# Design review of an antibody Fv against Giardia intestinalis Sentrin

Target, Sentrin: MDDEGDVPPIERKPEAEVKPEQAQKIMIKVSDEHENAICFKVKMTTALSKVFDAYCSKNSLQRGDVRFYFNGARVSDTATPKSLDMAENDIIEVMRNQIGGH

Starting Fv: VH: QVQLVQSGAEVKKPGASVKVSCKASGYTFTNYLMNWVRQAPGQGLEWMGWIYPEAGFTNYAQKVQGRVTMTADTSTSTAYMDLRSLRSDDTAVYYCAREAIVRGASALDVWGQGTTVTVSS VL: DIVMTQTPLSLSVTPGQPASISCKSSQSLLRRDGGRFLYWYLQKPGQPPQLLIYKVSNRFSGVPDRFSGSGSGTDFTLKISRVEAEDVGIYYCMQNDGRPITFGQGTKVEIK

Folding the sequences together gives this model.
């Protein structure tokens, strides 16, 4: 008896919301010296340490074996795309720590 | 030797769909964006979008948003561009182009040979 | 979208003479970090485009040194110091600074 749809349910329309700028996602590239890249979609407020951990995991690297740079400056673990003023398709460079050579 | 080899020419009627393939070789397919760029007869180059094959991320030009789907098959190193609801002004040569980081800049460094798509009634 | 405007649209050059192509962007391509993501491509007859210049002034691998790029902000120039027969084709500027990629209309270069 209650499954008879004589009136469609009135659904509340989503309210227009002012979305915080930090909810935006951008694609960034993490690239090593061989000009290859792994791309990540991240919120502007995501700690880049999460990106670096994912990069290292994917490449079977220890976090201590690499450094990450943006615009020539080493990126701290607490940096975010917002704090670095990053934009779509920006590149983070990876430098691998090789000690000794033989 | 990096190479992009595209599927053959297509003739379509308005309202149909076309799916162009781009087979990559000589590099790690999943490490690079694949872009699609078209060129109408006697006209310039128009960017359509890109796909990141590793994760399936896409970004489409507004002009084709809603009509285009870009996909990638990592097992065959092949990118696809599917354009639906074709119109006569979609007549063009369609190129795939690899996006690589060249000394800190994202360039379209390798291009496929192009696929001619003709849309006529 | 950033509009890229090239001048001239067509250029006829005596072999061995210089050529110059202008590209103007509707918005500055100068990023806060000083980067400038302006590229030049050559499309030879019957071929796909090929990369000549990246980051305004850097020649891609294998590109002869008679090609040079310059400019800043919104105004960019490609110069060919001595045009050769193999330089015939359509030249495009392109921007890729994180906004949708856009190309200039192209400049056709011919030998007379």
């Amino acid at each position: 008896m209650d499954d008879e749809g004589d009136v469609p349910p009135i659904e509340r329309k989503p309210e227009a919301e002012v979305k915080p700028e930090q909810a935006q996602k951008i694609m960034i590239k993490v690239s090593d010296e061989h000009e290859n890249a792994i791309c990540f979609k991240v919120k502007m407020t995501t700690a880049l340490s999460k990106v670096f951990d994912a990069y290292c995991s994917k490449n079977s690297l220890q976090r201590g074996d690499v450094r990450f740079y943006f615009n020539g400056a080493r990126v701290s673990d607490t940096a975010t795309p917002k704090s670095l003023d990053m934009a779509e398709n920006d590149i983070i460079e990876v430098m691998r720590n090789q000690i000794g050579g033989h | 030797q990096v190479q992009l080899v595209q599927s053959g020419a297509e003739v379509k009627k308005p309202g149909a769909s076309v799916k162009v393939s781009c087979k990559a070789s000589g590099y790690t397919f999943t490490n690079y964006l694949m872009n699609w760029v078209r060129q109408a007869p006697g006209q310039g180059l128009e960017w359509m979008g890109w796909i990141y094959p590793e994760a399936g991320f896409t970004n489409y030009a507004q002009k084709v948003q809603g009509r285009v789907t870009m996909t990638a098959d990592t097992s065959t190193s092949t990118a696809y561009m599917d354009l639906r609801s074709l119109r006569s002004d979609d007549t063009a040569v369609y190129y795939c182009a690899r996006e690589a980081i060249v000394r800190g800049a994202s360039a379209l460094d390798v291009w496929g040979q192009g696929t001619t798509v003709t849309v006529s009634s | 979208d950033i509009v890229m405007t090239q001048t001239p649209l067509s250029l006829s050059v005596t072999p061995g003479q210089p050529a110059s192509i202008s590209c103007k962007s509707s918005q500055s391509l100068l990023r806060r970090d000083g980067g400038r993501f302006l590229y030049w491509y050559l499309q030879k007859p019957g071929q796909p485009p090929q990369l000549l210049i990246y980051k305004v002034s850097n020649r891609f691998s294998g590109v002869p040194d008679r090609f040079s790029g310059s400019g800043s902000g919104t105004d960019f120039t490609l110069k060919i110091s001595r045009v050769e027969a193999e330089d015939v084709g359509i030249y495009y500027c392109m921007q890729n600074d994180g906004r949708p990629i856009t190309f200039g209309q192209g400049t056709k270069v011919e030998i007379k």

The site lies mainly on the target's strands, around M27, K29, I38 to K41 and I91, with K58 on a helix and N71 and D90 in loops. Residues are numbered sequentially along each chain, not by an antibody scheme. All structures and outcomes here are computed predictions, and none has been verified by measurement.

At the start, target K29 forms a salt bridge with heavy-chain E99 and a hydrogen bond with heavy-chain S106, while heavy-chain L33 and I101 lie against it. Heavy-chain L33 and W50 cover target M27, and heavy-chain Y52 and F57 follow the target strand from I38 to K41. Further salt bridges join heavy-chain E54 to target K58 and light-chain R31 to target D90. Each step modifies the template, meaning the best design so far.

Step 1. Heavy-chain S106W replaces the CDR-H3 serine that hydrogen-bonds to target K29. The variant is predicted to underperform the template by a wide margin. It has no reliably modelled pose, so new contacts cannot be assigned. An indole is probably too bulky for the space beside the lysine, and the serine hydroxyl is lost as well.

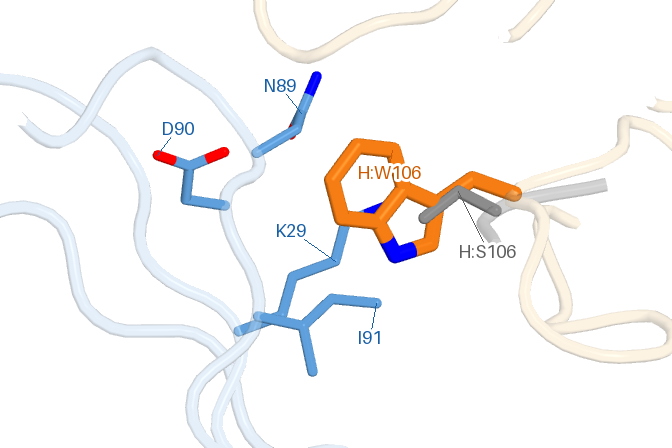
Heavy-chain S106W is shown with the old side chain in gray, the new one in orange, and target K29, N89, D90 and I91 in blue. Here and below, any dashes link polar atoms that lie close in one sampled model; some don't hold up in repeat predictions, and the text doesn't count them.

Step 2. Heavy-chain Y52V+S106R changes the same serine and a CDR-H2 tyrosine that rests on target I38 and C39 and hydrogen-bonds to the C39 backbone. Predicted affinity is reduced. The Fv adopts a different pose, with its V52 against target Y69 and M95 and its R106 in a salt bridge with target E93. These contacts apparently do not repay the loss of the original ones.

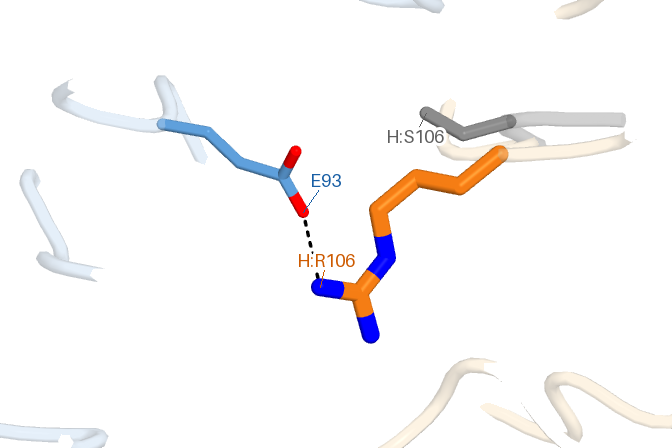
Heavy-chain S106R appears beside target E93, with the old binder laid onto the new pose.

Step 3. Heavy-chain S106Q + light-chain R32H alters the serine bonded to target K29 and a CDR-L1 arginine that grazes target D85. With these replacements, binding is expected to be much poorer. No dependable pose emerges. Glutamine can still form hydrogen bonds, so its length may be the difficulty, though the histidine could also contribute.

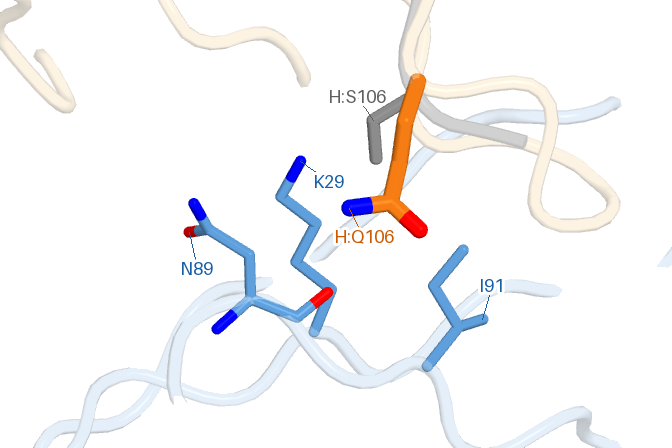
Heavy-chain S106Q is overlaid on the earlier pose near target K29, N89 and I91.

Step 4. Heavy-chain Y32F+Y52H changes two tyrosines: the first, in CDR-H1, brushes target E35 and N36, and the second bonds to the backbone of target C39. The modelled interaction loses much of its strength against the template, and the placement of the Fv becomes uncertain. The shorter histidine may fail to reach that backbone, although the two replacements are not tested separately.

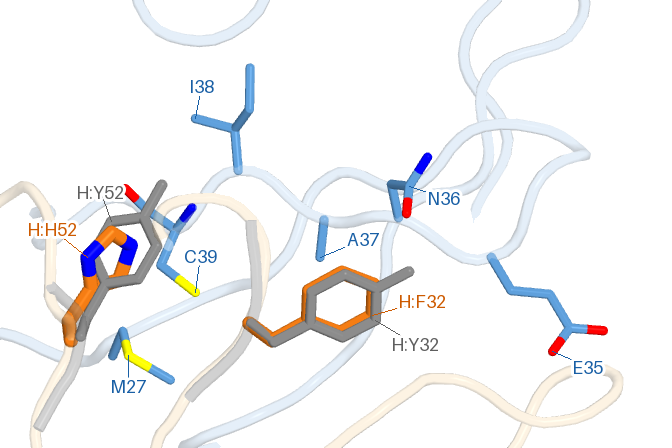
Heavy-chain Y32F+Y52H is overlaid on the earlier pose with target M27 and E35 to C39.

Step 5. Heavy-chain L33F+F57H replaces the CDR-H1 leucine lying on target M27 and K29 and the CDR-H2 phenylalanine lying on target F40 and K41. Relative to the template, the pair makes the predicted interaction far weaker. The complex cannot be modelled with confidence. Enlarging one hydrophobic contact while making another smaller and more polar could upset the fit across the strands.

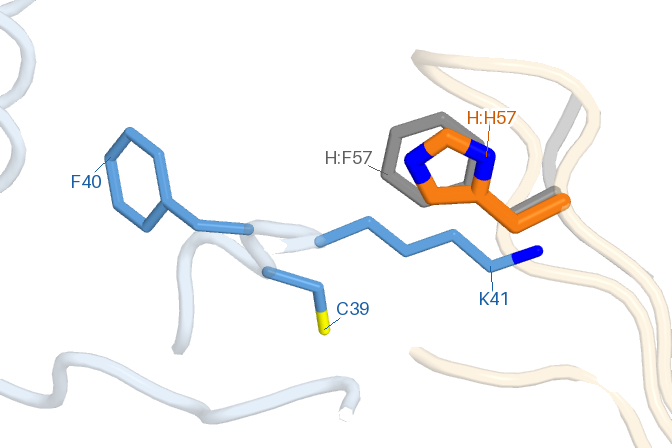
Heavy-chain F57H is superimposed on the earlier pose beside target C39, F40 and K41.

Step 6. Heavy-chain F57R+I101G changes that phenylalanine and the CDR-H3 isoleucine that contacts target K29 and I91. This pair is predicted to fall far short of the template, and it yields no trustworthy pose. Two hydrophobic side chains disappear together, and the arginine may also be repelled by target K41.

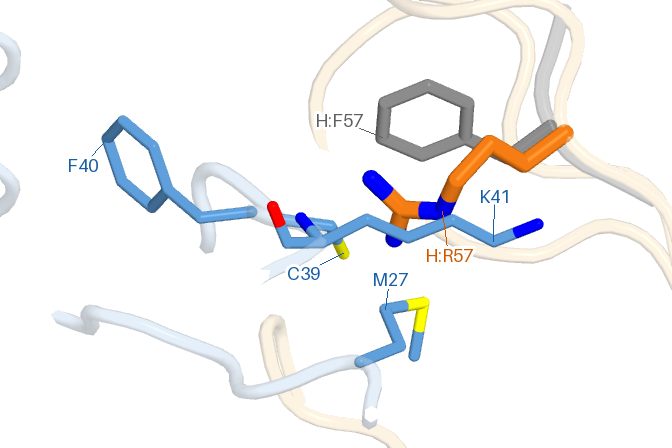
Heavy-chain F57R is overlaid on the earlier pose with target M27, C39, F40 and K41.

Step 7. Heavy-chain S106E + light-chain R36K replaces the serine at target K29 and a CDR-L1 arginine with no lasting target contact. Computed affinity is sharply reduced, and the Fv has no well-defined placement. A glutamate near a lysine looks attractive, but heavy-chain E99 already pairs with target K29. A second carboxylate on a long side chain may crowd or repel the first.

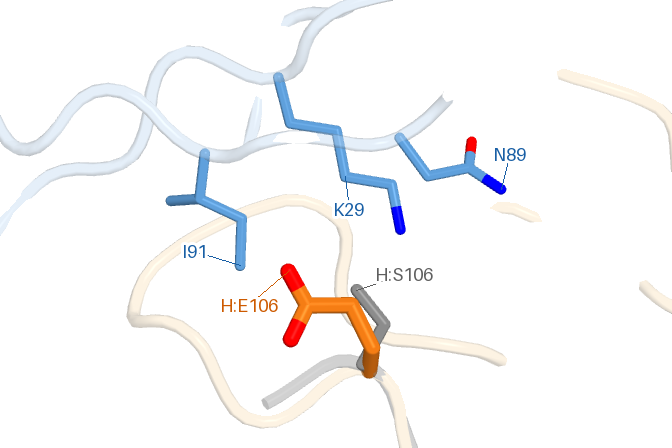
Heavy-chain S106E is superimposed on the earlier pose near target K29, N89 and I91.

Step 8. Heavy-chain I101G + light-chain I101H changes two isoleucines that share a number. The heavy-chain one touches target K29 and I91, while the light-chain one, in CDR-L3, has no consistent target partner. Binding is expected to be much poorer, and no reliable pose results. As in step 6, glycine strips away packing surface and may loosen CDR-H3, though neither step tests it alone.

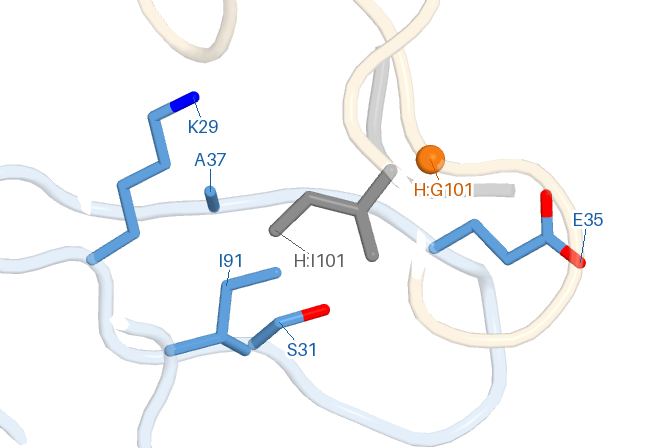
Heavy-chain I101G is overlaid on the earlier pose among target K29, S31, E35, A37 and I91.

Step 9. Light-chain D33N turns the CDR-L1 aspartate resting against target N71 into its neutral amide. The predicted interaction gains strength, and this variant becomes the template. The asparagine makes no persistent contact itself, but light-chain R36 gains a hydrogen bond to target N71. Removing a negative charge may free that arginine, or may better suit a site whose loops carry target D85, E88 and D90.

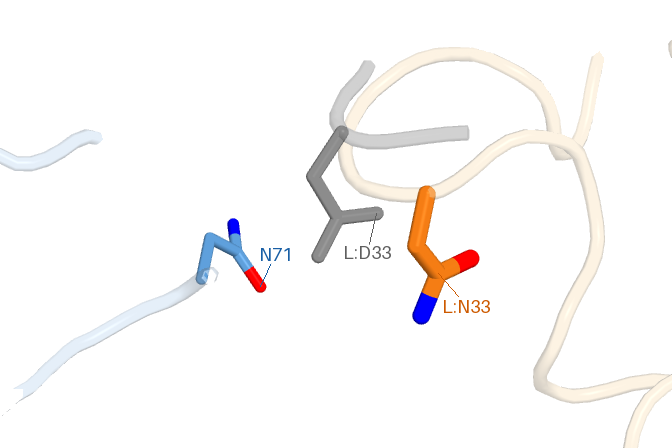
Light-chain D33N is shown beside target N71.

Step 10. Heavy-chain G104L adds a side chain to a CDR-H3 glycine that only skims target I91 and E93. It makes the modelled interaction far weaker than the template's. The leucine finds no stable partner. Heavy-chain N31, Y32 and I101 gain contacts with target E35, while light-chain R36 loses its bond to target N71. These contacts do not readily explain so large a drop; the loop may need glycine's backbone freedom.

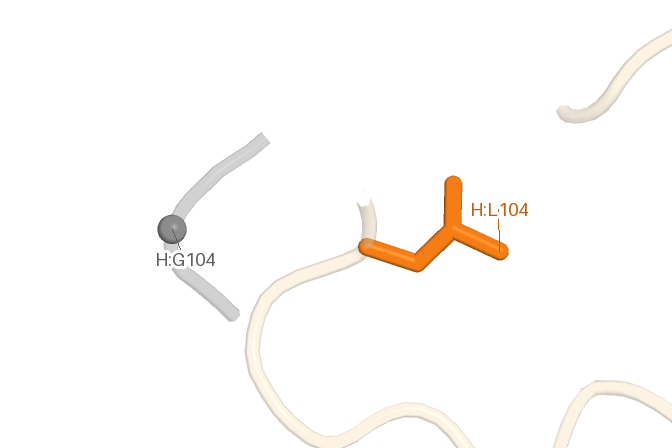
Heavy-chain G104L is shown with the old binder laid onto the new pose and no target residue near enough to draw.

Step 11. Heavy-chain N31Y+F57W replaces a CDR-H1 asparagine in faint contact with target N36 and A37, and the phenylalanine that in this template lies on target K41. The pair is predicted to outperform the template, and both replacements are carried forward. The tyrosine settles against target N36, and the tryptophan spans target M27, C39, F40 and K41. Heavy-chain I101 also reaches target E35, while the bond from light-chain R36 to target N71 is lost and so appears dispensable. The larger rings probably cover more of the target surface, but their shares in the gain are unknown.

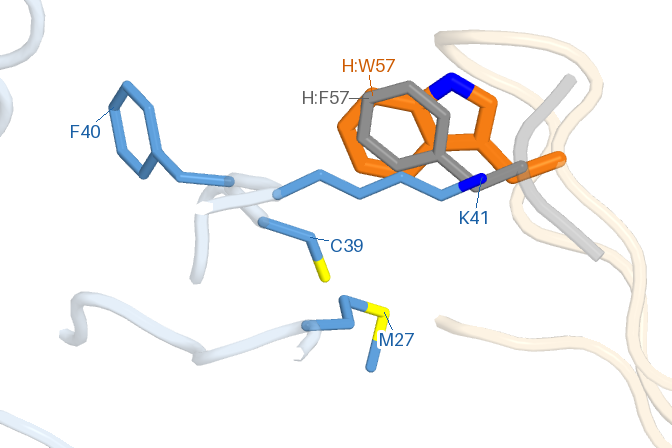
Heavy-chain F57W is shown with target M27, C39, F40 and K41.

Step 12. Heavy-chain L33R+S106K changes the leucine on target M27 and K29 and the serine bonded to that same lysine. Predicted affinity is greatly reduced, with no credible pose. Both replacements bring long, positive side chains toward target K29, where they plausibly repel it and compete for heavy-chain E99.

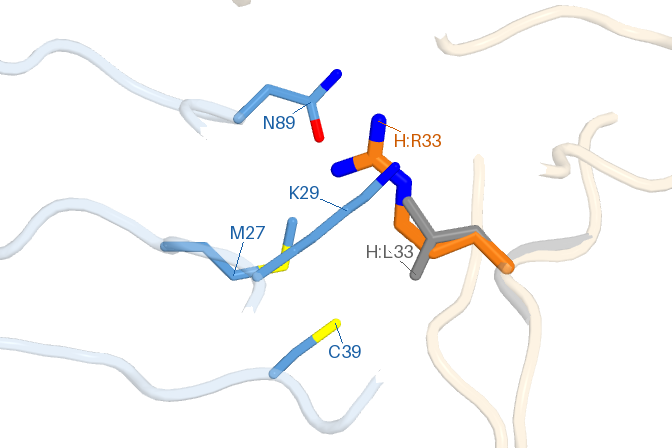
Heavy-chain L33R is overlaid on the earlier pose near target M27, K29, C39 and N89.

Step 13. Heavy-chain W57F + light-chain N33D restores two starting residues, removing the tryptophan on target M27 and C39 to K41 and an asparagine that now grazes target N71. With both reverted, binding is expected to be much poorer. The pose shifts, the phenylalanine holds only target K41, and the aspartate rests on target N71. Heavy-chain E99 loses a hydrogen bond to target N89, and heavy-chain I101 and R103 lose their contacts with target E35. Heavy-chain Y31 is still present, so it seems unable to sustain the earlier gains by itself.

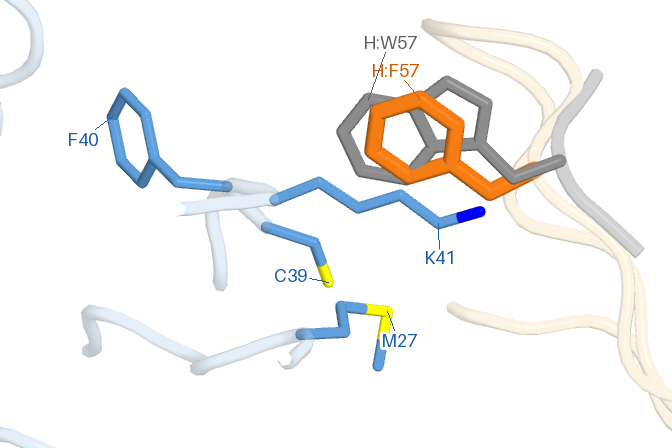
Heavy-chain W57F is shown with target M27, C39, F40 and K41.

Step 14. Heavy-chain W57M + light-chain G98N replaces the same tryptophan and a CDR-L3 glycine at the fringe of target E88 and N89. The computed interaction loses a great deal of strength against the template. Methionine keeps target M27 and K41 but not C39 or F40, the asparagine finds no regular partner, and heavy-chain E99 loses its bond to target N89. A flexible chain probably covers this patch less well than a broad ring, though losing the glycine may matter too.

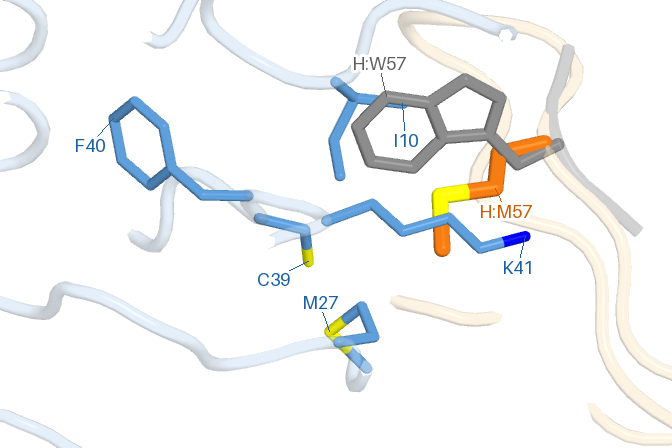
Heavy-chain W57M is shown among target I10, M27, C39, F40 and K41.

Step 15. Heavy-chain L33F + light-chain R32N changes the leucine on target M27 and K29 and an arginine lightly touching target N71 and D85. Relative to the template, the predicted interaction is far weaker. The phenylalanine keeps both contacts and adds target C39, and the asparagine lies against target D85, yet heavy-chain I101 and R103 let go of target E35. The ring may displace CDR-H3, or the lost positive charge may matter near the acidic loop.

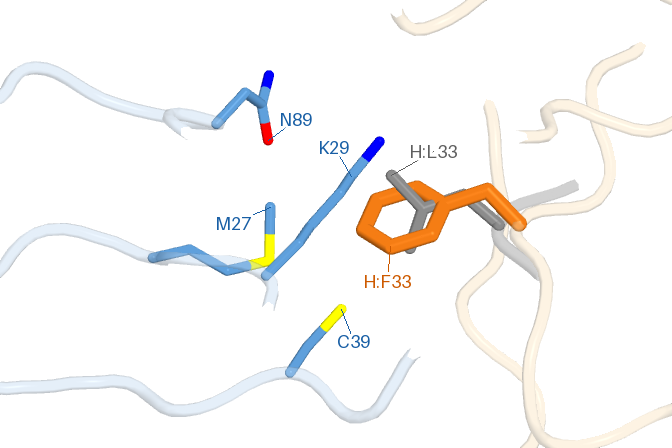
Heavy-chain L33F is shown with target M27, K29, C39 and N89.

Step 16. Heavy-chain W50L+Y52K replaces two CDR-H2 aromatics, the tryptophan on target M27 and the tyrosine that touches target C39 and bonds to its backbone. The variant is predicted to underperform the template severely, and its pose is unresolved. Leucine offers less surface than tryptophan, and a flexible lysine is unlikely to reproduce the tyrosine's ring and rigidly placed hydroxyl.

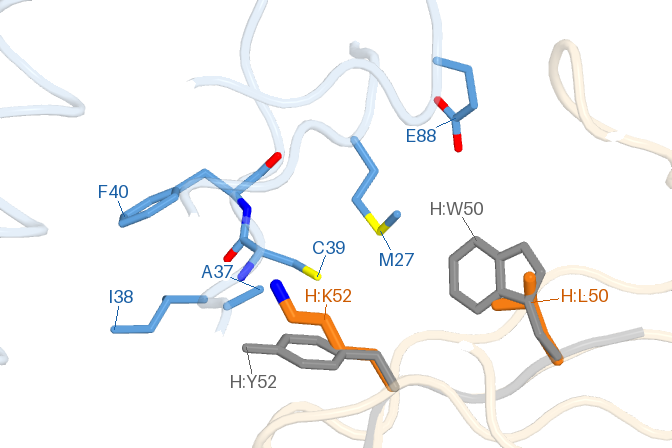
Heavy-chain W50L+Y52K is overlaid on the earlier pose with target M27, A37 to F40 and E88.

Step 17. Heavy-chain S106N + light-chain R36K changes the serine bonded to target K29 and an arginine that has no steady target partner in this template. Predicted affinity is improved, and both replacements are kept. The asparagine preserves the bond to target K29 and adds one to the backbone of target N89, while the new lysine makes no lasting contact. A short, neutral amide may bridge the two where longer side chains do not fit. The contrast with step 7, which also carries light-chain R36K, supports this reading, but the templates differ and neither replacement is isolated.

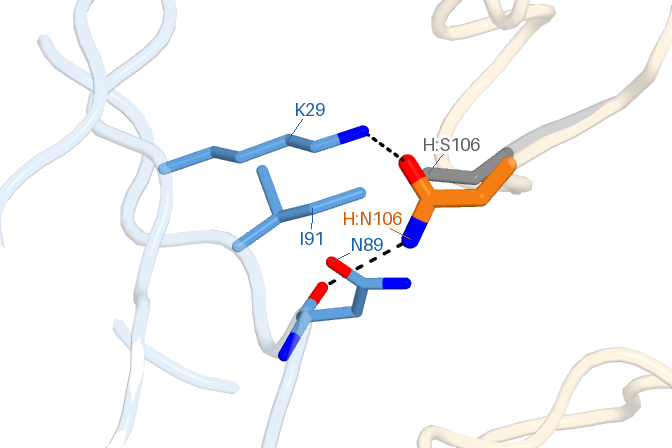
Heavy-chain S106N is shown with target K29, N89 and I91.

The best design overall is that of step 17, carrying heavy-chain N31Y+F57W+S106N and light-chain D33N+R36K. It is predicted to bind far better than the starting Fv, and its interface is modelled with confidence.

Final Fv: VH: QVQLVQSGAEVKKPGASVKVSCKASGYTFTYYLMNWVRQAPGQGLEWMGWIYPEAGWTNYAQKVQGRVTMTADTSTSTAYMDLRSLRSDDTAVYYCAREAIVRGANALDVWGQGTTVTVSS VL: DIVMTQTPLSLSVTPGQPASISCKSSQSLLRRNGGKFLYWYLQKPGQPPQLLIYKVSNRFSGVPDRFSGSGSGTDFTLKISRVEAEDVGIYYCMQNDGRPITFGQGTKVEIK

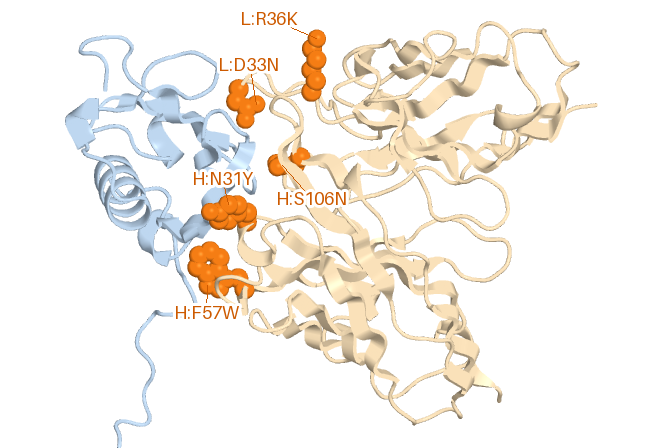
The whole final complex shows the target in pale blue and the binder in pale orange, with side chains that differ from the start as orange spheres.

The predictions favor a close-fitting surround for target K29: one carboxylate at heavy-chain E99, aliphatic packing from heavy-chain L33 and I101, and a short, neutral hydrogen-bonding residue at heavy-chain 106, where asparagine also reaches target N89. Across target M27 and C39 to K41 they favor broad aromatics, namely heavy-chain W50, Y52 and W57, with the tyrosine bonded to the target backbone.

Around this center, the favored design sets heavy-chain Y31 on target N36 and holds target E35 through heavy-chain I101 and the backbone of heavy-chain R103. It pairs heavy-chain E54 with target K58 and light-chain R32 with target D85, and offers target N71 a neutral amide at light-chain 33.

The predictions argue against bulky, long or charged residues at heavy-chain 106, larger ones at heavy-chain 33, glycine at heavy-chain 101, leucine in place of heavy-chain G104, and smaller or charged substitutes for the CDR-H2 aromatics. Among these, only heavy-chain S106W and G104L are tested alone, so the other cautions rest on paired replacements and are less certain.